Interviewer: Let's begin with the sequences. The target is a cobalamin adenosyltransferase from Pseudomonadota, possibly a single domain of it: MDNNQQFTLVQPSFSLTEQASLSLLQAAVNKASGLGIKATVSVVDASGRQLAFLKMAGSFLVSSELSQKKAITAAGMGLNTVDLENVLASAPARVLDGLNQAGDFTVIGGGVPLYWEGVLVGGIGVSGGSEDEDIECALSAAEVLTS
The starting binder, a 94-residue minibinder: SSIALRLLRVFRDSLIQNSRVDPEEIEEAFEDVEEVIEKTEGSSSEERVEEIASALRRLRARLPRAINAFQFRSFARLLLLVAAAEAAAAAASS

Predicted starting complex, target first:
Amino acid sequence: MDNNQQFTLVQPSFSLTEQASLSLLQAAVNKASGLGIKATVSVVDASGRQLAFLKMAGSFLVSSELSQKKAITAAGMGLNTVDLENVLASAPARVLDGLNQAGDFTVIGGGVPLYWEGVLVGGIGVSGGSEDEDIECALSAAEVLTS
Amino acid sequence: SSIALRLLRVFRDSLIQNSRVDPEEIEEAFEDVEEVIEKTEGSSSEERVEEIASALRRLRARLPRAINAFQFRSFARLLLLVAAAEAAAAAASS
Repeated sequence: MDNNQQFTLVQPSFSLTEQASLSLLQAAVNKASGLGIKATVSVVDASGRQLAFLKMAGSFLVSSELSQKKAITAAGMGLNTVDLENVLASAPARVLDGLNQAGDFTVIGGGVPLYWEGVLVGGIGVSGGSEDEDIECALSAAEVLTS
Repeated sequence: SSIALRLLRVFRDSLIQNSRVDPEEIEEAFEDVEEVIEKTEGSSSEERVEEIASALRRLRARLPRAINAFQFRSFARLLLLVAAAEAAAAAASS
């Protein structure tokens, strides 16, 4: 059996299922409802491509794009977006301008990477409340994969 | 310490926390990039970007299971942008 040749050219990887995406959206919405906010939630895969999106009735239009940027940034960096905000707080304005122009990036808190058993499988982004409320929703939703 | 170095360290610590790769292996691989960031603090933006990009490629080769392609490109883009901006800011202040 030539298993080494099979893994030399291709290898298996983990991907979020649609069931996982639906559970992530529901957990974020449940937390947002418990906080009394109207949120928009984006879920992306490990390449930053959209898997799921849910906009709660009454949430702001701008929250749609921001939730996507938060999810993409968290998946791409493997970091909570608030942690990037903290590191880049003293960065020259040119860095932030370049980041915003170069891609779908944000350092605003509310983006959380999604890990399954040590493997980065995506990102989730929440917008619609305060930054702390958005972070709380995203962290609460990410627990779906760790519980 | 420079913003580039702090950013590198936050990325390293996240990999240690979240990947299944041996933390010592991650730390050793990141030392090469740290040394290049420090060594190039006085360099032009172009020289610094070239040296750090080369170190990042060596890092990716050392840790292929800890850093996927999207993660590597996302991190490399940000780190090089920060490093270039720091070099440019230092030159402009003279």

Interviewer: Where does the binder sit, and how firm is the evidence?

Designer: Every structure and binding effect we discuss is computed; none has been measured in a laboratory. In the starting model, two binder helices do most of the work. On helix 1, I3, L7 and V10 lie against the target's A91, V87 and L79, while R6 hydrogen-bonds to the target's S90. On helix 4, F70 rests on the target's A46, S47, G48, A75 and G76, and further along L78, L81 and V82 meet M77, L88, V95 and L99. R20, in the loop after helix 1, pairs with the target's E117. It's a largely greasy surface with a few polar spots at its edges.

Interviewer: First, R6M+F70Y, on helices 1 and 4. R6 holds that hydrogen bond to the target's S90, and F70 covers A46 to G48, A75 and G76. After both mutations, how well does this binder bind?

Designer: Probably less well than before, so the starting design remains the baseline. M6 loses the hydrogen bond and only grazes V87, while Y70 keeps its contacts except the one with A75. The added hydroxyl may suit this greasy patch poorly, but the pair doesn't show which mutation costs more.

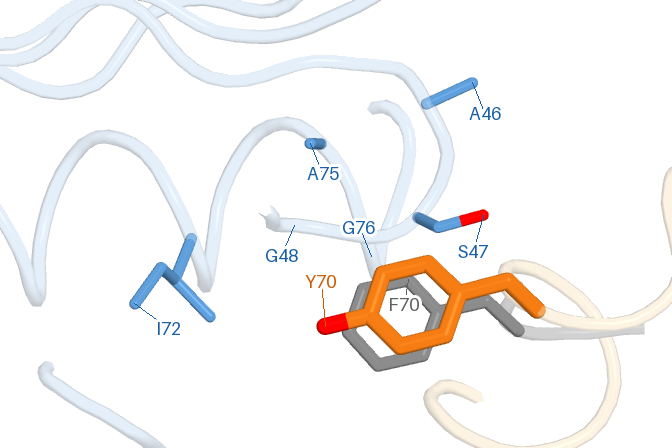
Close-up of F70Y beside the target's A46, S47, G48, A75 and G76, with the old side chain in gray, the new one in orange and the target's residues in blue. Only one of the repeated predictions is pictured each time, with dashes for its possible hydrogen bonds; the text goes by what most predictions agree on, which may be fewer bonds.

Interviewer: Next, I3V, near the start of helix 1, where I3 touches the target's A91. I'd welcome your opinion: does it push the affinity up or down?

Designer: Up, by the prediction, and I3V joins the baseline. V3 still reaches A91 and now also touches V87 and S90. Valine is smaller but just as greasy, so perhaps it simply fits more snugly here.

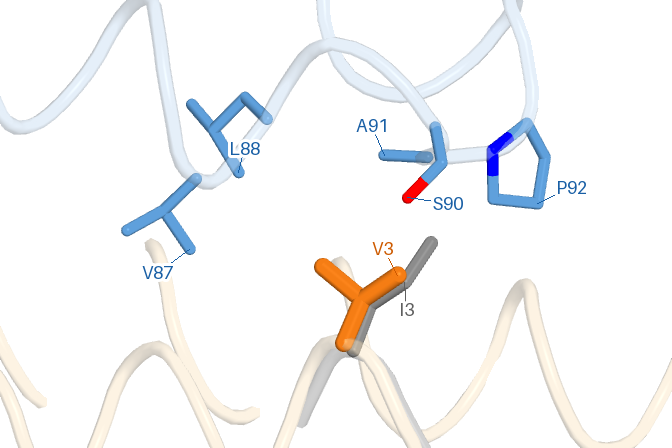
Close-up of I3V beside the target's V87, S90 and A91.

Interviewer: Now Q71L on helix 4. Q71 lies against the target's L120. Is this variant expected to bind more tightly or more loosely than the baseline?

Designer: Much more loosely, according to the model, so Q71 stays. L71 turns up against M77 instead, and the contact with L120 is gone. Losing that contact may matter, though it hardly accounts for so large a drop; a greasier side chain is no gain here.

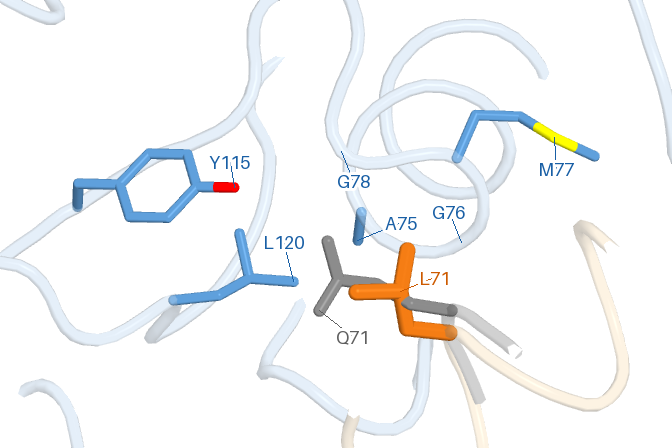
Close-up of Q71L beside the target's M77 and L120.

Interviewer: Suppose someone swapped in F75P+L78Y, both on helix 4. F75 touches the target's M77, and L78 nestles among M77, L88 and L99. Would that be an upgrade for binding?

Designer: No, a severe downgrade in the predictions, and the baseline stands. The whole binding pose shifts. P75 still meets M77, and Y78 meets M77, L99 and F105 but loses L88. Elsewhere, F70 loses G48, A75 and G76, though R6 gains a hydrogen bond to the backbone of V87. Proline tends to disrupt helices, which could explain the shift, but the two mutations can't be separated.

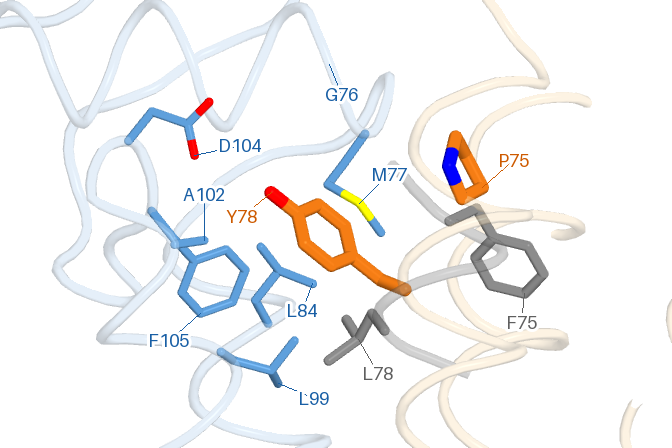
Close-up of F75P and L78Y beside the target's M77, L99 and F105.

Interviewer: Is L8A+R20N worth pursuing? L8, on helix 1, has no steady contact with the target. R20, in the following loop, makes a salt bridge with the target's E117 and a hydrogen bond to its backbone.

Designer: Yes, it's predicted to bind better, and both mutations join the baseline. A8 still touches nothing on the target. N20 gives up the salt bridge and lightly brushes E117, G118 and V119, while the binder's F11 gains a contact with M77. The contacts don't clearly explain the gain. One inference is that the salt bridge, perhaps exposed to water, was worth little.

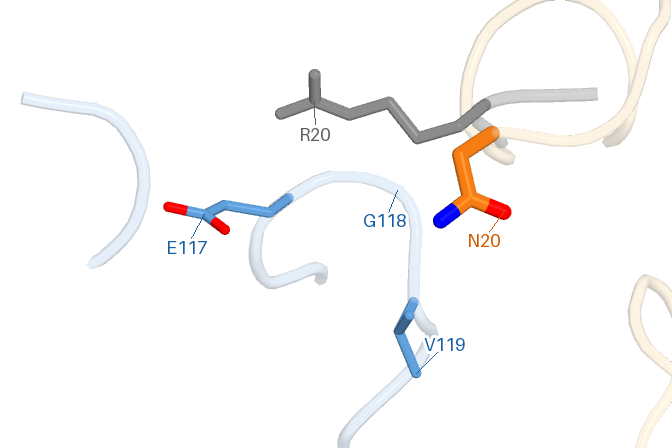
Close-up of R20N beside the target's E117, G118 and V119.

Interviewer: True or false: the N18Q+E86W variant would outperform the baseline. N18, late in helix 1, rests on the target's Y115, and E86, near the end of helix 4, touches P92.

Designer: False; the two would roughly tie, as modelled, so neither mutation is kept. Q18 still rests on Y115, while W86 finds no steady partner. Around them, contacts are traded: S19 gains hydrogen bonds with E117 and G118, but V3 loses S90 and L7 loses V87. Those gains and losses may cancel out.

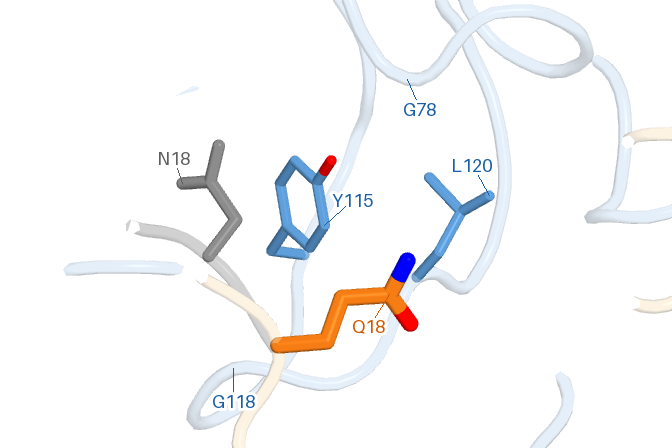
Close-up of N18Q beside the target's Y115, G118 and L120.

Interviewer: Then S14G+A88E. S14, on helix 1, hydrogen-bonds to the backbone of the target's G78 and touches L79. A88, near the end of helix 4, has no steady contact. How well does the binder bind afterwards?

Designer: Probably better than before, so both mutations enter the baseline. G14 gives up the hydrogen bond and just skims L79. E88, meanwhile, forms a salt bridge with the target's R94, and N20 now lies against G118. The new pairing of opposite charges is a plausible source of the gain, but no variant tests it without S14G.

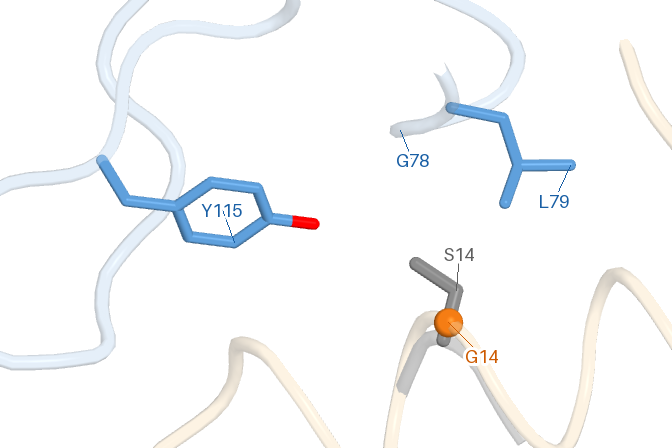
Close-up of S14G beside the target's G78 and L79.

Interviewer: With V10S+E86I, V10 on helix 1 gives up a side chain that sits against the target's L79 and V87, and E86 on helix 4 one that touches P92. Does the affinity go up or down?

Designer: Neither direction, it seems from the prediction, and the baseline is unchanged. S10 has only faint contact with L79 and V87, while I86 still covers P92. N68 gains a hydrogen bond to the backbone of A46, but F70 loses I72. Serine is smaller and more polar than valine, so this spot perhaps contributes little, unless a change elsewhere hides a cost.

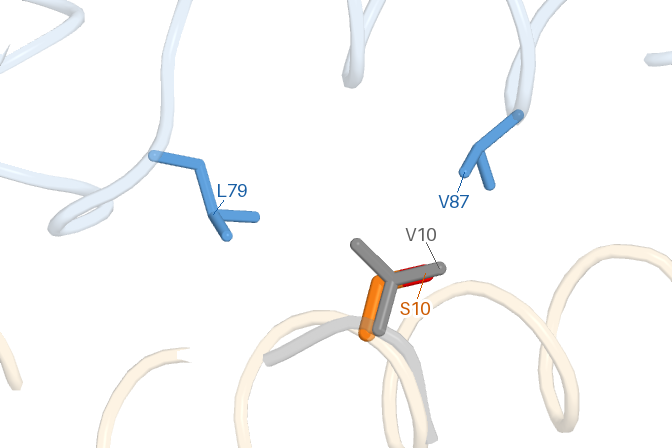
Close-up of V10S beside the target's L79 and V87.

Interviewer: Consider R6E+N68T. R6 still hydrogen-bonds to the target's S90, and N68, in the loop before helix 4, makes slight contact with A46 and L120. Is this variant expected to bind more tightly or more loosely than the baseline?

Designer: Neither; it's predicted to bind about as well, so R6 and N68 remain. E6 loses the hydrogen bond and merely grazes V87, while T68 settles on L120. R65 picks up a hydrogen bond to Q11 and S74 meets F105, but N20 loses its hydrogen bond to the backbone of E117. The bond from R6 to S90 may be dispensable, or the new contacts may pay for it.

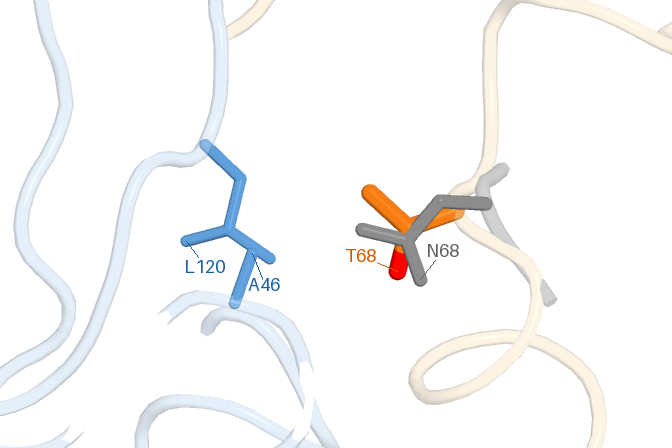
Close-up of N68T beside the target's A46 and L120.

Interviewer: Suppose someone swapped in V82N alone. V82, on helix 4, sits against the target's V95. Would that be an upgrade?

Designer: No, more of a wash in the model, and V82 stays. N82 has only light contact with L88, A91, P92 and V95. Asparagine is polar where valine is greasy, so this position probably doesn't depend much on greasy contact.

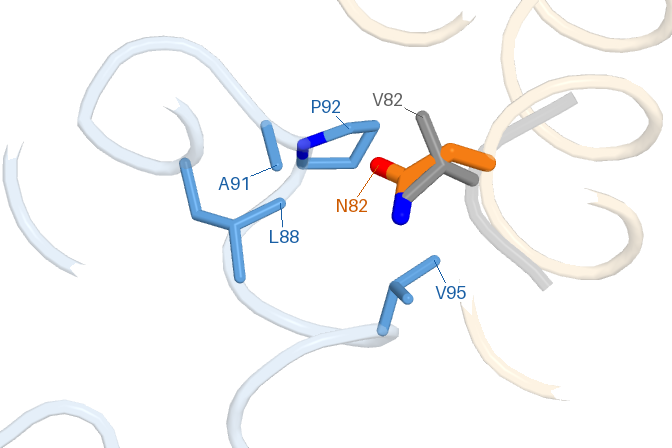
Close-up of V82N beside the target's L88, A91, P92 and V95.

Interviewer: Back to position 70, with F70L by itself. In the current baseline, F70 covers the target's A46, S47, G48, I72, A75 and G76. Is it worth pursuing?

Designer: No, it's expected to bind worse, so F70 stays. L70 keeps A46, S47, A75 and G76 but loses G48 and I72. Leucine is greasy too, but it lacks the broad, flat ring, which seems to be what this patch rewards.

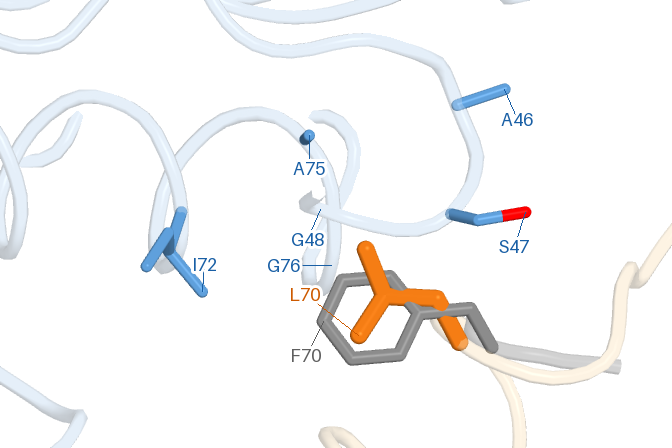
Close-up of F70L beside the target's A46, S47, G48, I72, A75 and G76.

Interviewer: True or false: Q71K+A85W would outperform the baseline. Both are on helix 4; Q71 touches the target's L120, and A85 touches P92 and R94.

Designer: False; it would underperform badly, by the prediction, and the baseline holds. K71 has only weak contact with G76 and L120. W85 reaches A91, P92 and V95 but loses R94. Across the interface, V3 loses S90 and A91, and N20 loses its hydrogen bond to E117. Tryptophan's bulk may be crowding its neighbors, though the lysine could share the blame.

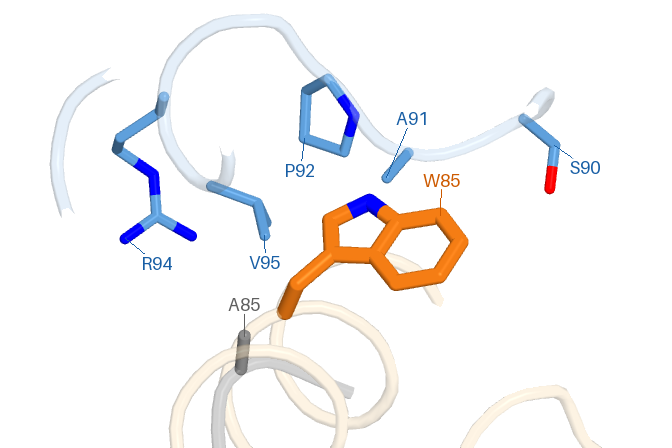
Close-up of A85W beside the target's A91, P92, R94 and V95.

Interviewer: After S1H+V10T, how well does this binder bind? S1, at the very start of the chain, has no steady contact, and V10 rests on the target's L79 and V87.

Designer: Probably about as well as before, so nothing is carried forward. H1 also finds no steady contact, and T10 keeps both of V10's. Threonine is close to valine in size, which fits the flat result.

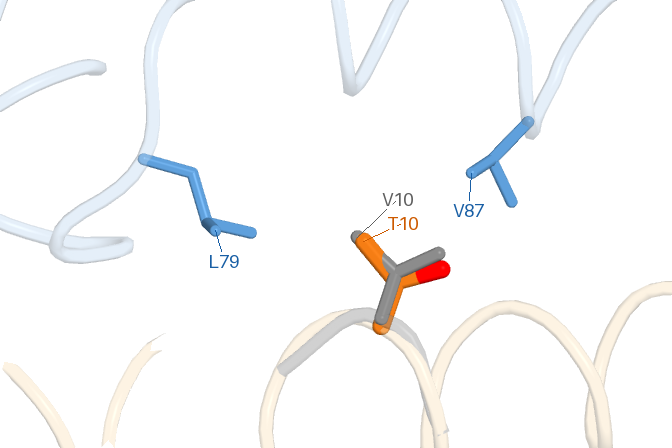
Close-up of V10T beside the target's L79 and V87.

Interviewer: What about N68M+F70A? N68 makes slight contact with the target's A46 and L120, and F70 has its broad set of six. Up or down?

Designer: Down, the model suggests, and the baseline stays put. M68 does settle on L120, but A70 only just reaches G76. S74 also loses G76, and N20 loses its contacts with G118. Alanine is probably too small to cover the patch that phenylalanine fills.

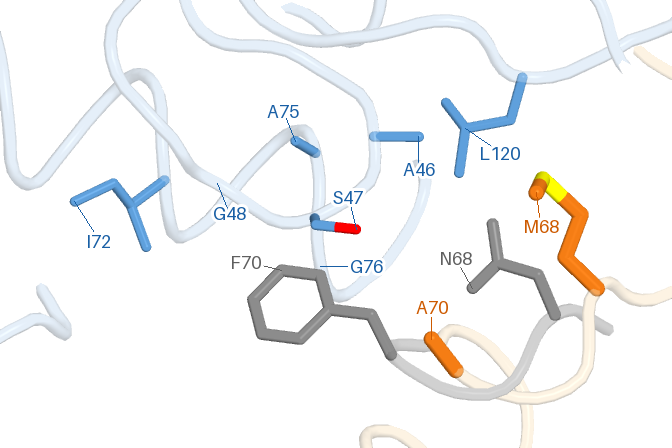
Close-up of N68M and F70A beside the target's A46, S47, G48, I72, A75, G76 and L120.

Interviewer: And L7Q, on helix 1, where L7 lies against the target's V87? Tighter or looser than the baseline?

Designer: Far looser, as predicted, so L7 stays. Q7 still touches V87, and N68 gains a hydrogen bond to the backbone of A46, but F70 loses I72 and F75 loses M77. A polar side chain is probably a poor partner for greasy V87.

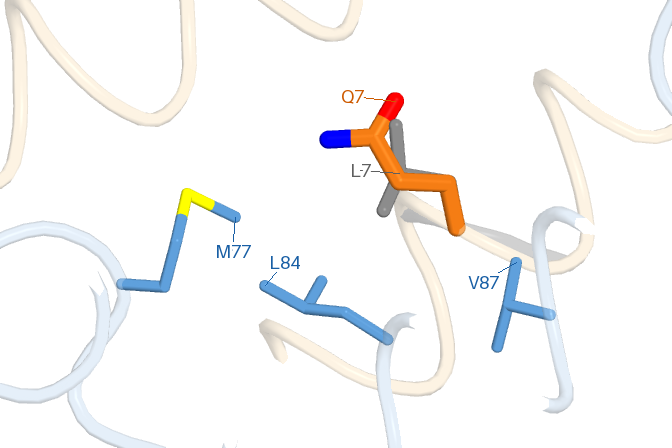
Close-up of L7Q beside the target's M77, L84 and V87.

Interviewer: So which design comes out on top?

Designer: The baseline carrying I3V, L8A, R20N, S14G and A88E. It's predicted to bind far better than the starting design, and its modelled interface is confident.

Here is its sequence: SSVALRLARVFRDGLIQNSNVDPEEIEEAFEDVEEVIEKTEGSSSEERVEEIASALRRLRARLPRAINAFQFRSFARLLLLVAAAEAEAAAASS

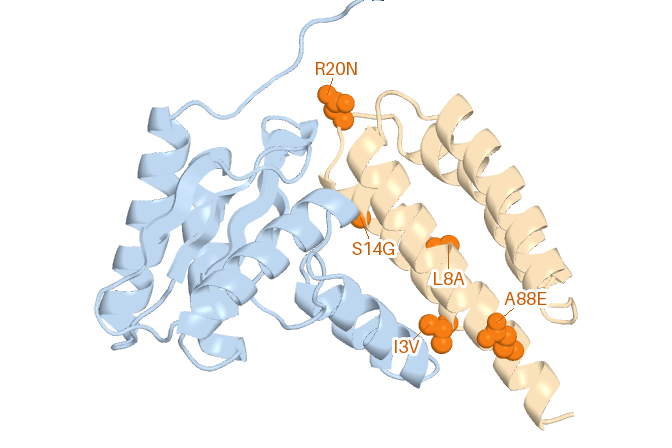
The whole final complex, with the target in pale blue, the binder in pale orange and the side chains that differ from the start as orange spheres.

Interviewer: What does this target want from a binder?

Designer: The predictions favor a flat aromatic ring at position 70, over the target's A46 to G48, I72, A75 and G76. Leucine alone falls short there, and tyrosine and alanine do too, each in a pair. Position 7 wants a greasy side chain against V87, not glutamine. Position 3 favors valine over isoleucine. Position 71 favors glutamine beside L120: leucine alone is far worse, and so is lysine when paired with A85W.

Other lessons are less certain. Glutamate at 88, facing R94, looks helpful, but it arrives with glycine at 14. Asparagine at 20 looks better than arginine, but it arrives with alanine at 8. Keep F75 and L78 together, since replacing them with proline and tyrosine shifts the pose, and be wary of tryptophan at 85.

Positions 10 and 82 look forgiving, as swaps there leave predicted binding about level. The broader advice is to protect the greasy core, place charge where the target offers its opposite, and not assume that an extra contact means tighter binding.